Biochemist: Let's work through a computed minibinder, 75 residues long, against a DUF4351 domain-containing protein from Candidatus Accumulibacter. Here are the two chains.

Target: MSGGELMLTIAEQWEQLAMEKGIEKGEARLLTQLLTWRFGPPPAWVETKLAHAEPALMEAWAKRVLDAQTLDAVFVERG

Starting binder: SNLSAEEIIRRAKEILEKAAKEQGQPGVLLAAIPVYREVNIEAMEFEDEEEAERVMDEVLKIIREALQEAKEAEQ

A model of the two together, with the target as the first chain:
């Protein structure tokens, strides 16, 4: 909670959106590389999931790549 | 002062190569997540979008090379 966050200018909103999109793109690229290393090239359903995921969700999935025994296990929702 | 592209890349390489030597493939996988996240955030502050993209591509390459190095050391 910080003062001054009540309203962003239009220019600041565009900068925020661009930063968020760049971060999402980068995290999707890392996750794809890690999945490929452990499980081989990802199938289309994985690519679809990555295209629509929030960065926090992608980060959670990336951490699961370490311990998941199967590709499906990486993407378990409540697990 | 701001980190240059080369400083960001050098730092990432040092961390990932150390992980490869000391912890093998699992260590590289574990380190890659926070290292790449920090690089991603830092690169977004570059005014030159092509330079930002080059830095991110180079760090992905370093991660791939560290995984390969760790794999070869196990054999």
């Amino acid at each position: 909670m910080s003062g001054g966050e009540l309203m962003l200018t239009i220019a600041e909103q565009w900068e925020q959106l661009a930063m968020e999109k760049g971060i999402e793109k980068g995290e999707a690229r890392l996750l794809t590389q890690l999945l490929t290393w452990r499980f081989g090239p990802p199938p289309a359903w994985v690519e679809t999931k990555l295209a629509h995921a929030e960065p926090a969700l992608m980060e959670a999935w990336a951490k699961r790549v370490l311990d998941a025994q199967t590709l499906d296990a990486v993407f378990v929702e409540r697990g | 002062s701001n980190l240059s592209a080369e400083e960001i890349i050098r730092r990432a390489k040092e961390i990932l190569e150390k992980a490869a030597k000391e912890q093998g493939q699992p260590g590289v996988l574990l380190a890659a997540i926070p290292v790449y996240r920090e690089v991603n955030i830092e690169a977004m502050e570059f005014e030159d979008e092509e330079e930002a993209e080059r830095v991110m591509d180079e760090v992905l390459k370093i991660i791939r090379e560290a995984l390969q190095e760790a794999k070869e050391a196990e054999q």

How does the starting design sit?

Structural biologist: Its second and third helices lie against helices of the target. Binder Leu29, Ile33 and Leu60 cover a greasy strip that includes the target's Leu30, Leu34 and Leu66, while binder Leu67 rests on the target's Trp37. Around that, binder Arg37 pairs with the target's Glu59, Glu53 with its Lys25, and Asp57 with its Arg29. Keep in mind that the structures are models, and every effect on binding we discuss comes from a structure prediction model's scoring of the interface, not from an experiment.

Biochemist: Take the mutant with Tyr36Asn and Asp57Gln. Does it bind the target better or worse than the reference, our starting design?

Structural biologist: Far worse, by prediction. In the reference, Tyr36 lies over the target's Gly26 and Leu30, and Asp57 forms a salt bridge with the target's Arg29. Asn is smaller and polar, and Gln has no charge to offer Arg29. The model finds no placement it trusts for the mutant, so its new contacts can't be read. Losing the charge pair and the aromatic cover together is a plausible cause.

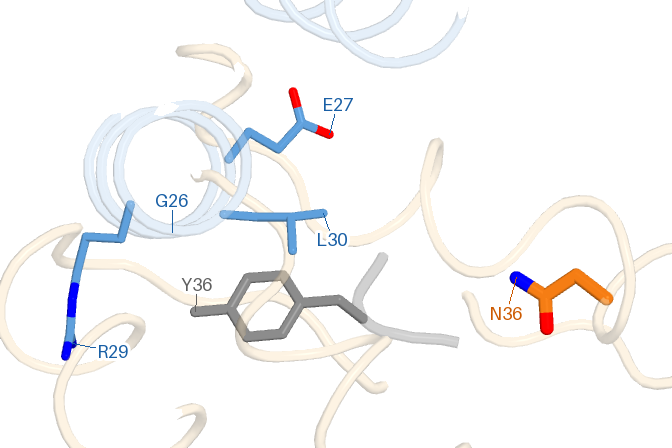
Binder Tyr36Asn laid onto the earlier design's pose, with the old side chain gray, the new one orange, and the target's Gly26, Glu27, Arg29 and Leu30 blue. Here and below, any dashes link polar atoms that lie close in one sampled model; the text counts only contacts that most of the models share.

Biochemist: Can Asn40His with Ile41Ala be regarded as beneficial for engaging the target?

Structural biologist: No, the pair is predicted to be strongly detrimental. The side chain of Asn40, on helix 2, hydrogen-bonds to the backbone of the target's Ile23. Its neighbor Ile41 only grazes the target's Met19 and Ile23. The mutant's pose is too uncertain to show what replaces these. His is bulkier than Asn, which may not suit so close a contact, but the two mutations can't be separated.

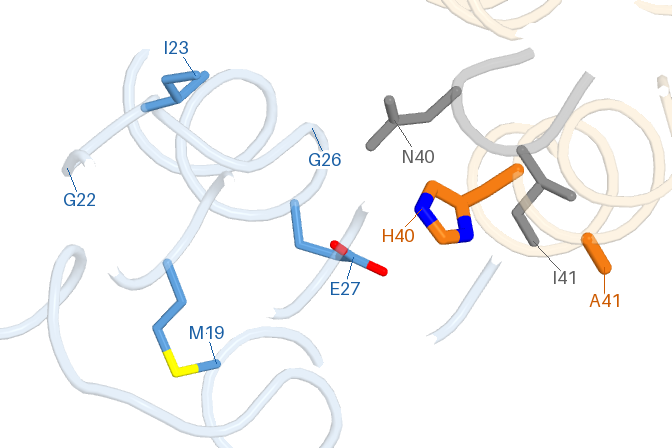
Binder Asn40His and Ile41Ala near the target's Met19, Gly22, Ile23, Gly26 and Glu27.

Biochemist: I'm tempted to drop the mutant with Glu53Met and Leu67Glu, both on helix 3. Would I miss a better binder?

Structural biologist: No, drop it; predicted binding falls a long way. Glu53 pairs with the target's Lys25 in the reference, and Met can't. Leu67 packs against the target's Trp37, where Glu would put a charge on a greasy contact. That mismatch may explain the loss, though the model commits to no pose for the mutant.

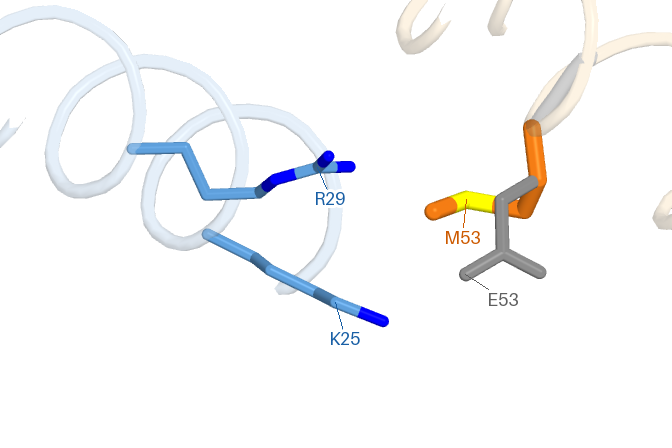
Binder Glu53Met laid onto the earlier design's pose, beside the target's Lys25 and Arg29.

Biochemist: And the same two positions changed differently, Glu53Arg with Leu67Ala? What outcome is expected?

Structural biologist: Probably much diminished binding. Arg53 would carry the same charge as the target's Lys25, its former partner, so repulsion is a reasonable suspect. Ala67 is also too short to cover the target's Trp37 as Leu does. Once more the modelled pose is unreliable, and the shares of blame stay unknown.

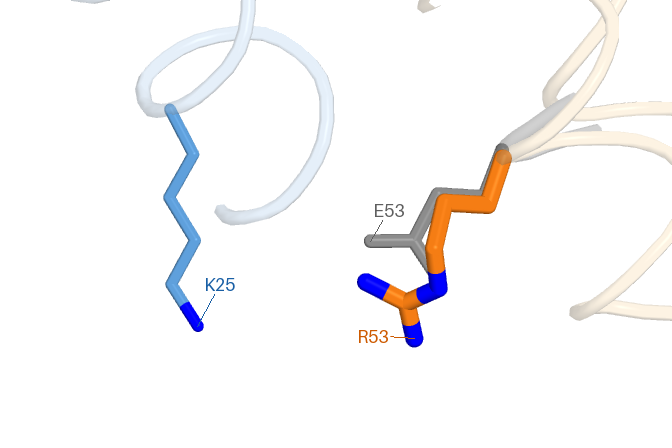
Binder Glu53Arg and the target's Lys25.

Biochemist: What is the net effect of altering the reference by Arg37Tyr and Met44Leu, both on helix 2?

Structural biologist: A net loss in predicted binding, plain but not among the large ones. This pose is readable. Arg37 gives up its salt bridge with the target's Glu59, and Tyr37 packs on the target's Glu27 and Glu59 instead. Position 44 moves from the target's Met19 and Gly22 to its Gly22 and Ile23. Binder Tyr36 even gains a hydrogen bond to the backbone of the target's Gly26. The likeliest cost is the missing positive charge beside those acids.

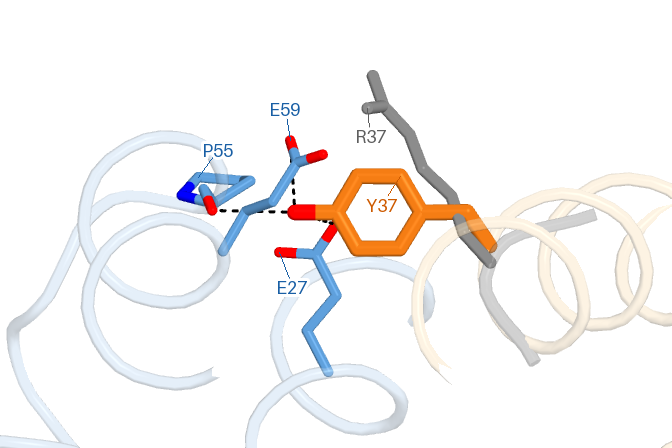
Binder Arg37Tyr with the target's Glu27, Pro55 and Glu59.

Biochemist: Does Leu29Ala with Arg37His leave the binder better or worse than the reference?

Structural biologist: Far worse, the model predicts. Leu29 fills space against the target's Leu34 and Leu66, and Ala is much smaller. His37 is a weaker, often uncharged stand-in for the Arg that pairs with the target's Glu59. Lost greasy contact and lost charge could each contribute; without a dependable pose, we can't apportion them.

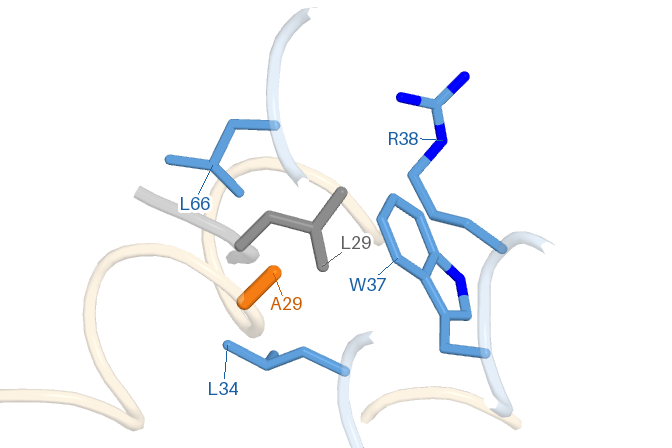
Binder Leu29Ala near the target's Leu34, Trp37, Arg38 and Leu66.

Biochemist: Can Leu30Met together with Arg64Gln be regarded as beneficial?

Structural biologist: Yes, predicted binding improves, so both mutations are carried forward. Leu30 only brushed the target's Leu66; Met30 packs on its Lys63. Gln64 keeps Arg64's hydrogen bond to the target's Gln33 and adds packing on its Trp37. Nearby, binder Leu29 gains the target's Lys63, Gln25 trades a hydrogen bond with Trp37 for packing on Leu66, Asn40 now bonds to the backbone of Gly22 instead of Ile23, and Lys71 leaves Trp37. The extra packing probably helps, but neither mutation can claim the gain alone.

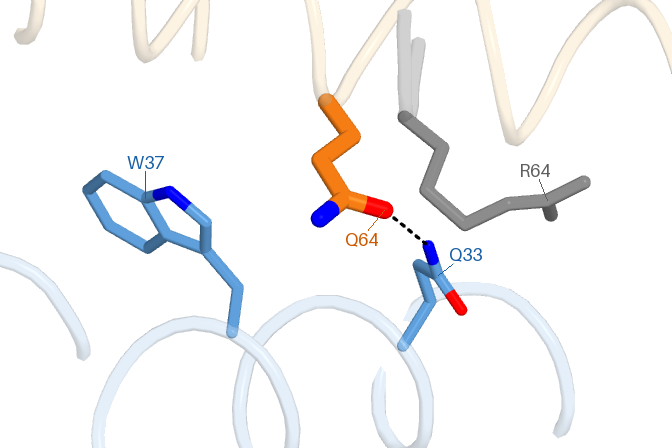
Binder Arg64Gln with the target's Gln33 and Trp37.

Biochemist: So the reference now has Met30 and Gln64. Should I drop Glu53Tyr with Gln64Ser, or would that miss a better binder?

Structural biologist: Drop it; computed binding is far worse. In the new reference, Glu53 pairs with the target's Arg29, whereas Tyr53 merely grazes its Gly22. Ser64 is too short to keep the packing on the target's Trp37 and scarcely meets its Gln33. Binder Gln25, Leu29 and Asn40 also lose contacts with the target's Leu66, Lys63 and Gly22. The lost charge pair and the shortened side chain both fit the decline.

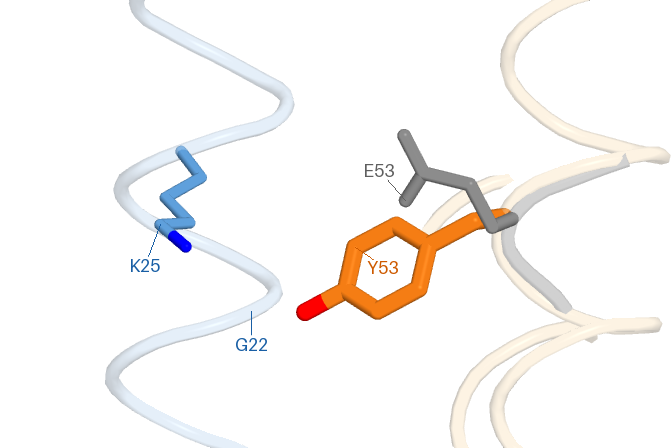
Binder Glu53Tyr, with the old binder laid onto the new pose, near the target's Gly22 and Lys25.

Biochemist: What is the expected outcome of Tyr36Leu with Glu53Pro?

Structural biologist: Probably greatly diminished binding. Leu36 stays greasy but lacks the ring that Tyr lays over the target's Gly26 and Leu30. Pro53 cannot pair with the target's Arg29, and proline tends to disrupt helices, which may be the heavier problem on helix 3. The model gives no trustworthy pose to check that against.

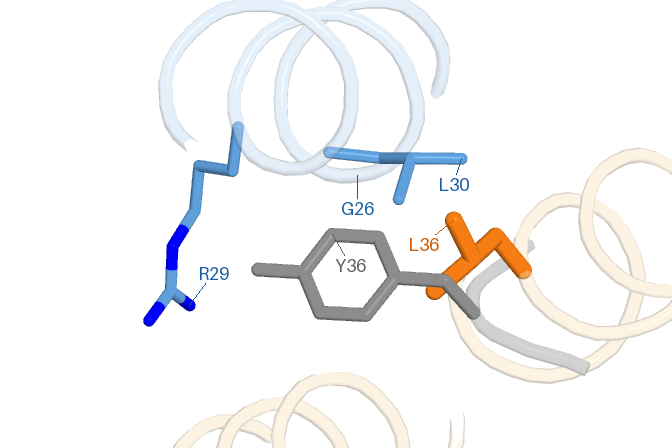
Binder Tyr36Leu beside the target's Gly26, Arg29 and Leu30.

Biochemist: And the net effect of Gln25Glu plus Asn40Trp?

Structural biologist: A large net loss, by prediction. Gln25 packs on the target's Leu66, and Asn40's side chain bonds to the backbone of the target's Gly22. Trp is far larger than Asn and may simply not fit there. Glu25 adds a charge near a greasy residue, so it could share the blame. The resulting pose is not dependable.

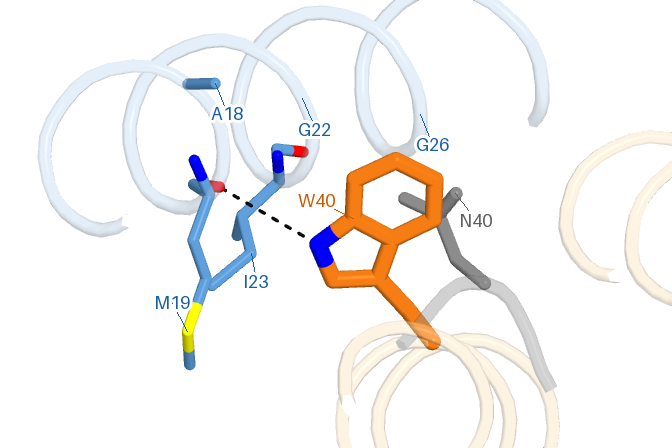
Binder Asn40Trp near the target's Ala18, Met19, Gly22, Ile23 and Gly26.

Biochemist: Does Ile33Phe with Met56Leu bind better or worse than the reference?

Structural biologist: Worse, in the model's estimate, though not drastically. Ile33 packs on the target's Glu59, Ala62 and Lys63; Phe33 keeps Ala62, adds Leu30 and loses the other two. Binder Leu29 and Met30 also come off the target's Lys63, despite new contacts from binder Arg37 to Ile23 and Ile63 to Leu30. Position 56 hardly meets the target's Arg29 either way. Phe's bulk probably disturbs the neighboring packing.

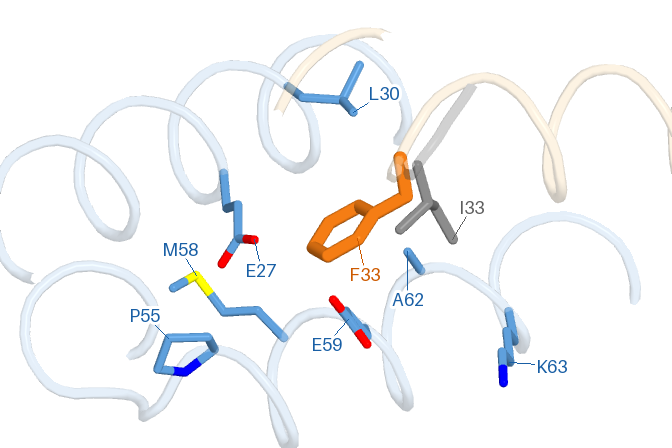
Binder Ile33Phe among the target's Glu27, Leu30, Pro55, Met58, Glu59, Ala62 and Lys63.

Biochemist: Can Ile41Phe with Leu60Phe be regarded as beneficial?

Structural biologist: No, it is predicted to be severely detrimental. Ile41 has only a light touch on the target's Met19, but Leu60 packs on its Leu30 and Gln33. Two larger aromatic side chains may crowd the helices, though with no settled pose that remains a guess.

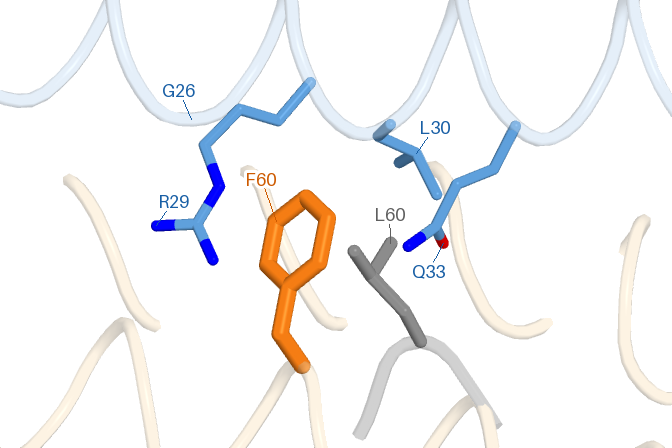
Binder Leu60Phe with the target's Gly26, Arg29, Leu30 and Gln33.

Biochemist: Would dropping Leu29Ala with Met30Leu cost me a better binder?

Structural biologist: No, drop it; predicted binding declines sharply. Here the contacts are visible. Ala29 still reaches the target's Leu66 and touches Trp37, but loses Lys63. Leu30 packs on the target's Leu66 rather than Lys63. Binder Gln25 and Pro26 leave Leu66, and Asn40's bond returns to the backbone of Ile23. Ala's small size probably leaves the greasy contact underfilled, with an unknown share due to Leu30.

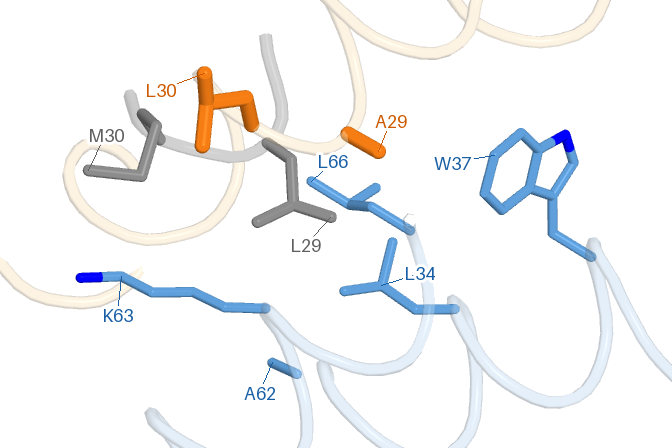
Binder Leu29Ala and Met30Leu beside the target's Leu34, Trp37, Ala62, Lys63 and Leu66.

Biochemist: What should we expect from Arg37Thr with Glu53Tyr?

Structural biologist: Probably much weaker binding. Arg37 bridges to the target's Glu27 and Glu59, and Glu53 to its Arg29. Neither Thr37 nor Tyr53 holds a lasting contact with the target. Binder Asn40 gains contacts with Ile23 and Gln25 a hydrogen bond to Trp37, but Gln25, Pro26 and Leu29 lose packing on Leu66 or Lys63. Removing charged partners on both helices is the likely reason.

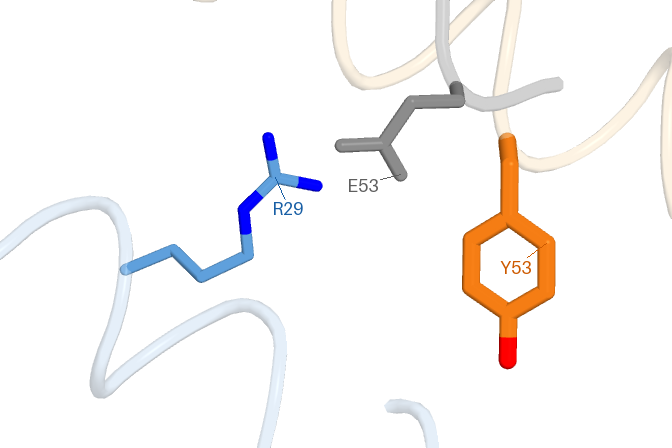
Binder Glu53Tyr and the target's Arg29.

Biochemist: What is the net effect of Ile33Val and Leu60Arg?

Structural biologist: A large net loss in predicted binding. Val33 is only slightly smaller than Ile, which packs on the target's Glu59, Ala62 and Lys63. Arg60 is the more drastic swap: it brings a charge where Leu packs on the target's Leu30 and Gln33. I suspect that mismatch, but the pose is unclear and nothing isolates it.

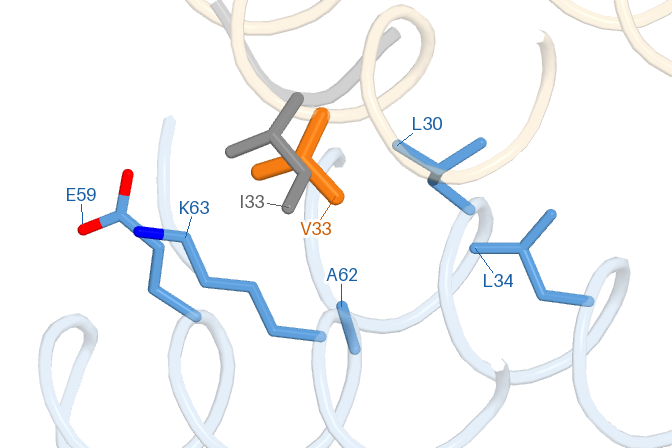
Binder Ile33Val near the target's Leu30, Leu34, Glu59, Ala62 and Lys63.

Biochemist: Does Pro26Glu with Gln64Lys make the binder better or worse?

Structural biologist: Better, according to the prediction, and both mutations join the reference. Lys64 gives up the hydrogen bond to the target's Gln33 but still packs on its Trp37, where a positive charge can sit well against an aromatic ring. Binder Ile63 also gains contact with Trp37. On the other side, Glu26 replaces packing on the target's Leu66 with a like charge near its Asp67, and Gln25 leaves Leu66. The contacts don't show why Glu26 is tolerated, or whether it helps.

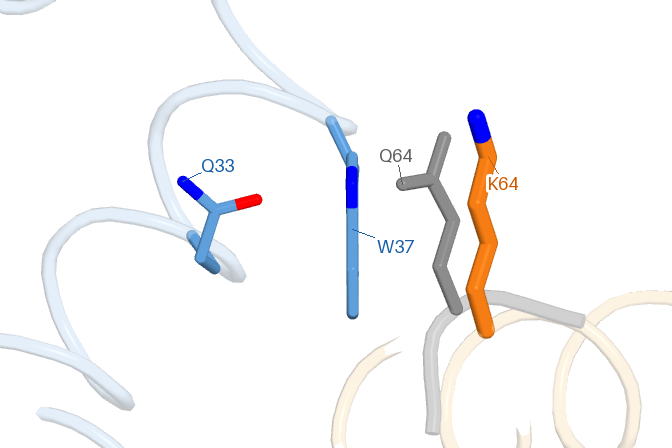
Binder Gln64Lys with the target's Gln33 and Trp37.

Biochemist: With Glu26 and Lys64 now in the reference, can Ile63Thr plus Lys64Met be regarded as beneficial?

Structural biologist: No, it is predicted to be highly detrimental. Thr63 loses Ile63's hold on the target's Trp37. Met64 actually packs more widely, on the target's Gln33, Leu34 and Trp37. Binder Gln25 and Ile41 gain Leu66 and Ile23, while Leu29 loses Leu34. The smaller, more polar Thr and the missing Lys charge are both candidates, but the contacts alone don't account for so large a drop.

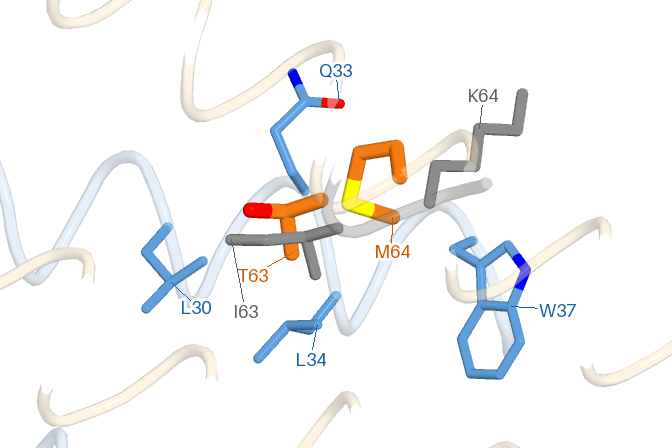
Binder Lys64Met and Ile63Thr with the target's Leu30, Gln33, Leu34 and Trp37.

Biochemist: Which design stands as the overall best?

Structural biologist: The reference with Glu26, Met30 and Lys64, predicted to bind far better than the starting design.

Final binder: SNLSAEEIIRRAKEILEKAAKEQGQEGVLMAAIPVYREVNIEAMEFEDEEEAERVMDEVLKIIKEALQEAKEAEQ

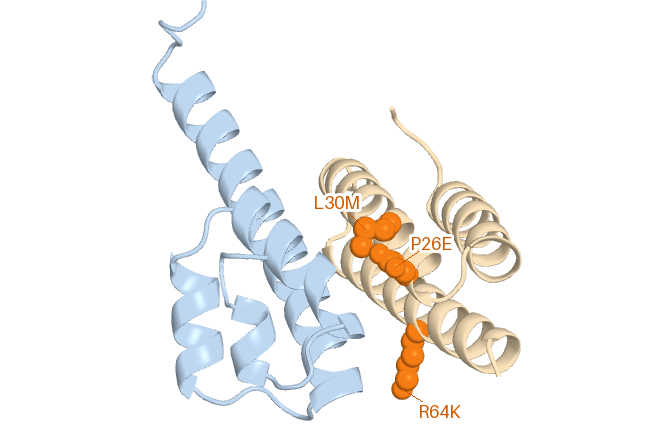
The whole final complex, target pale blue and binder pale orange, with side chains that differ from the start as orange spheres.

Biochemist: So what does this target want from a binder?

Structural biologist: The predictions favor a greasy core with charges matched around it. On helix 2, keep Leu29 and Ile33 against the target's Leu34, Ala62, Lys63 and Leu66, with a flexible Met at 30. On helix 3, keep Leu60, Ile63 and Leu67 for the target's Leu30 and Trp37. Ala at 29 or 67, Phe at 33 or 60, and a charge at 60 or 67 all appear in mutants that lose.

Keep Tyr36 over the target's Gly26 and Leu30, and a compact Asn40 for the nearby backbone; His and Trp there both accompany large losses. Arg37 should face the target's Glu27 and Glu59, while Glu53 and Asp57 face its Arg29. Every replacement tried at those three positions comes with weaker predicted binding.

At 64, Gln and then Lys accompany gains, while Ser and Met accompany losses, so reach and polarity both seem to matter beside Trp37. Hold these lessons with some caution: every mutant carries two mutations, so no single position is proven on its own.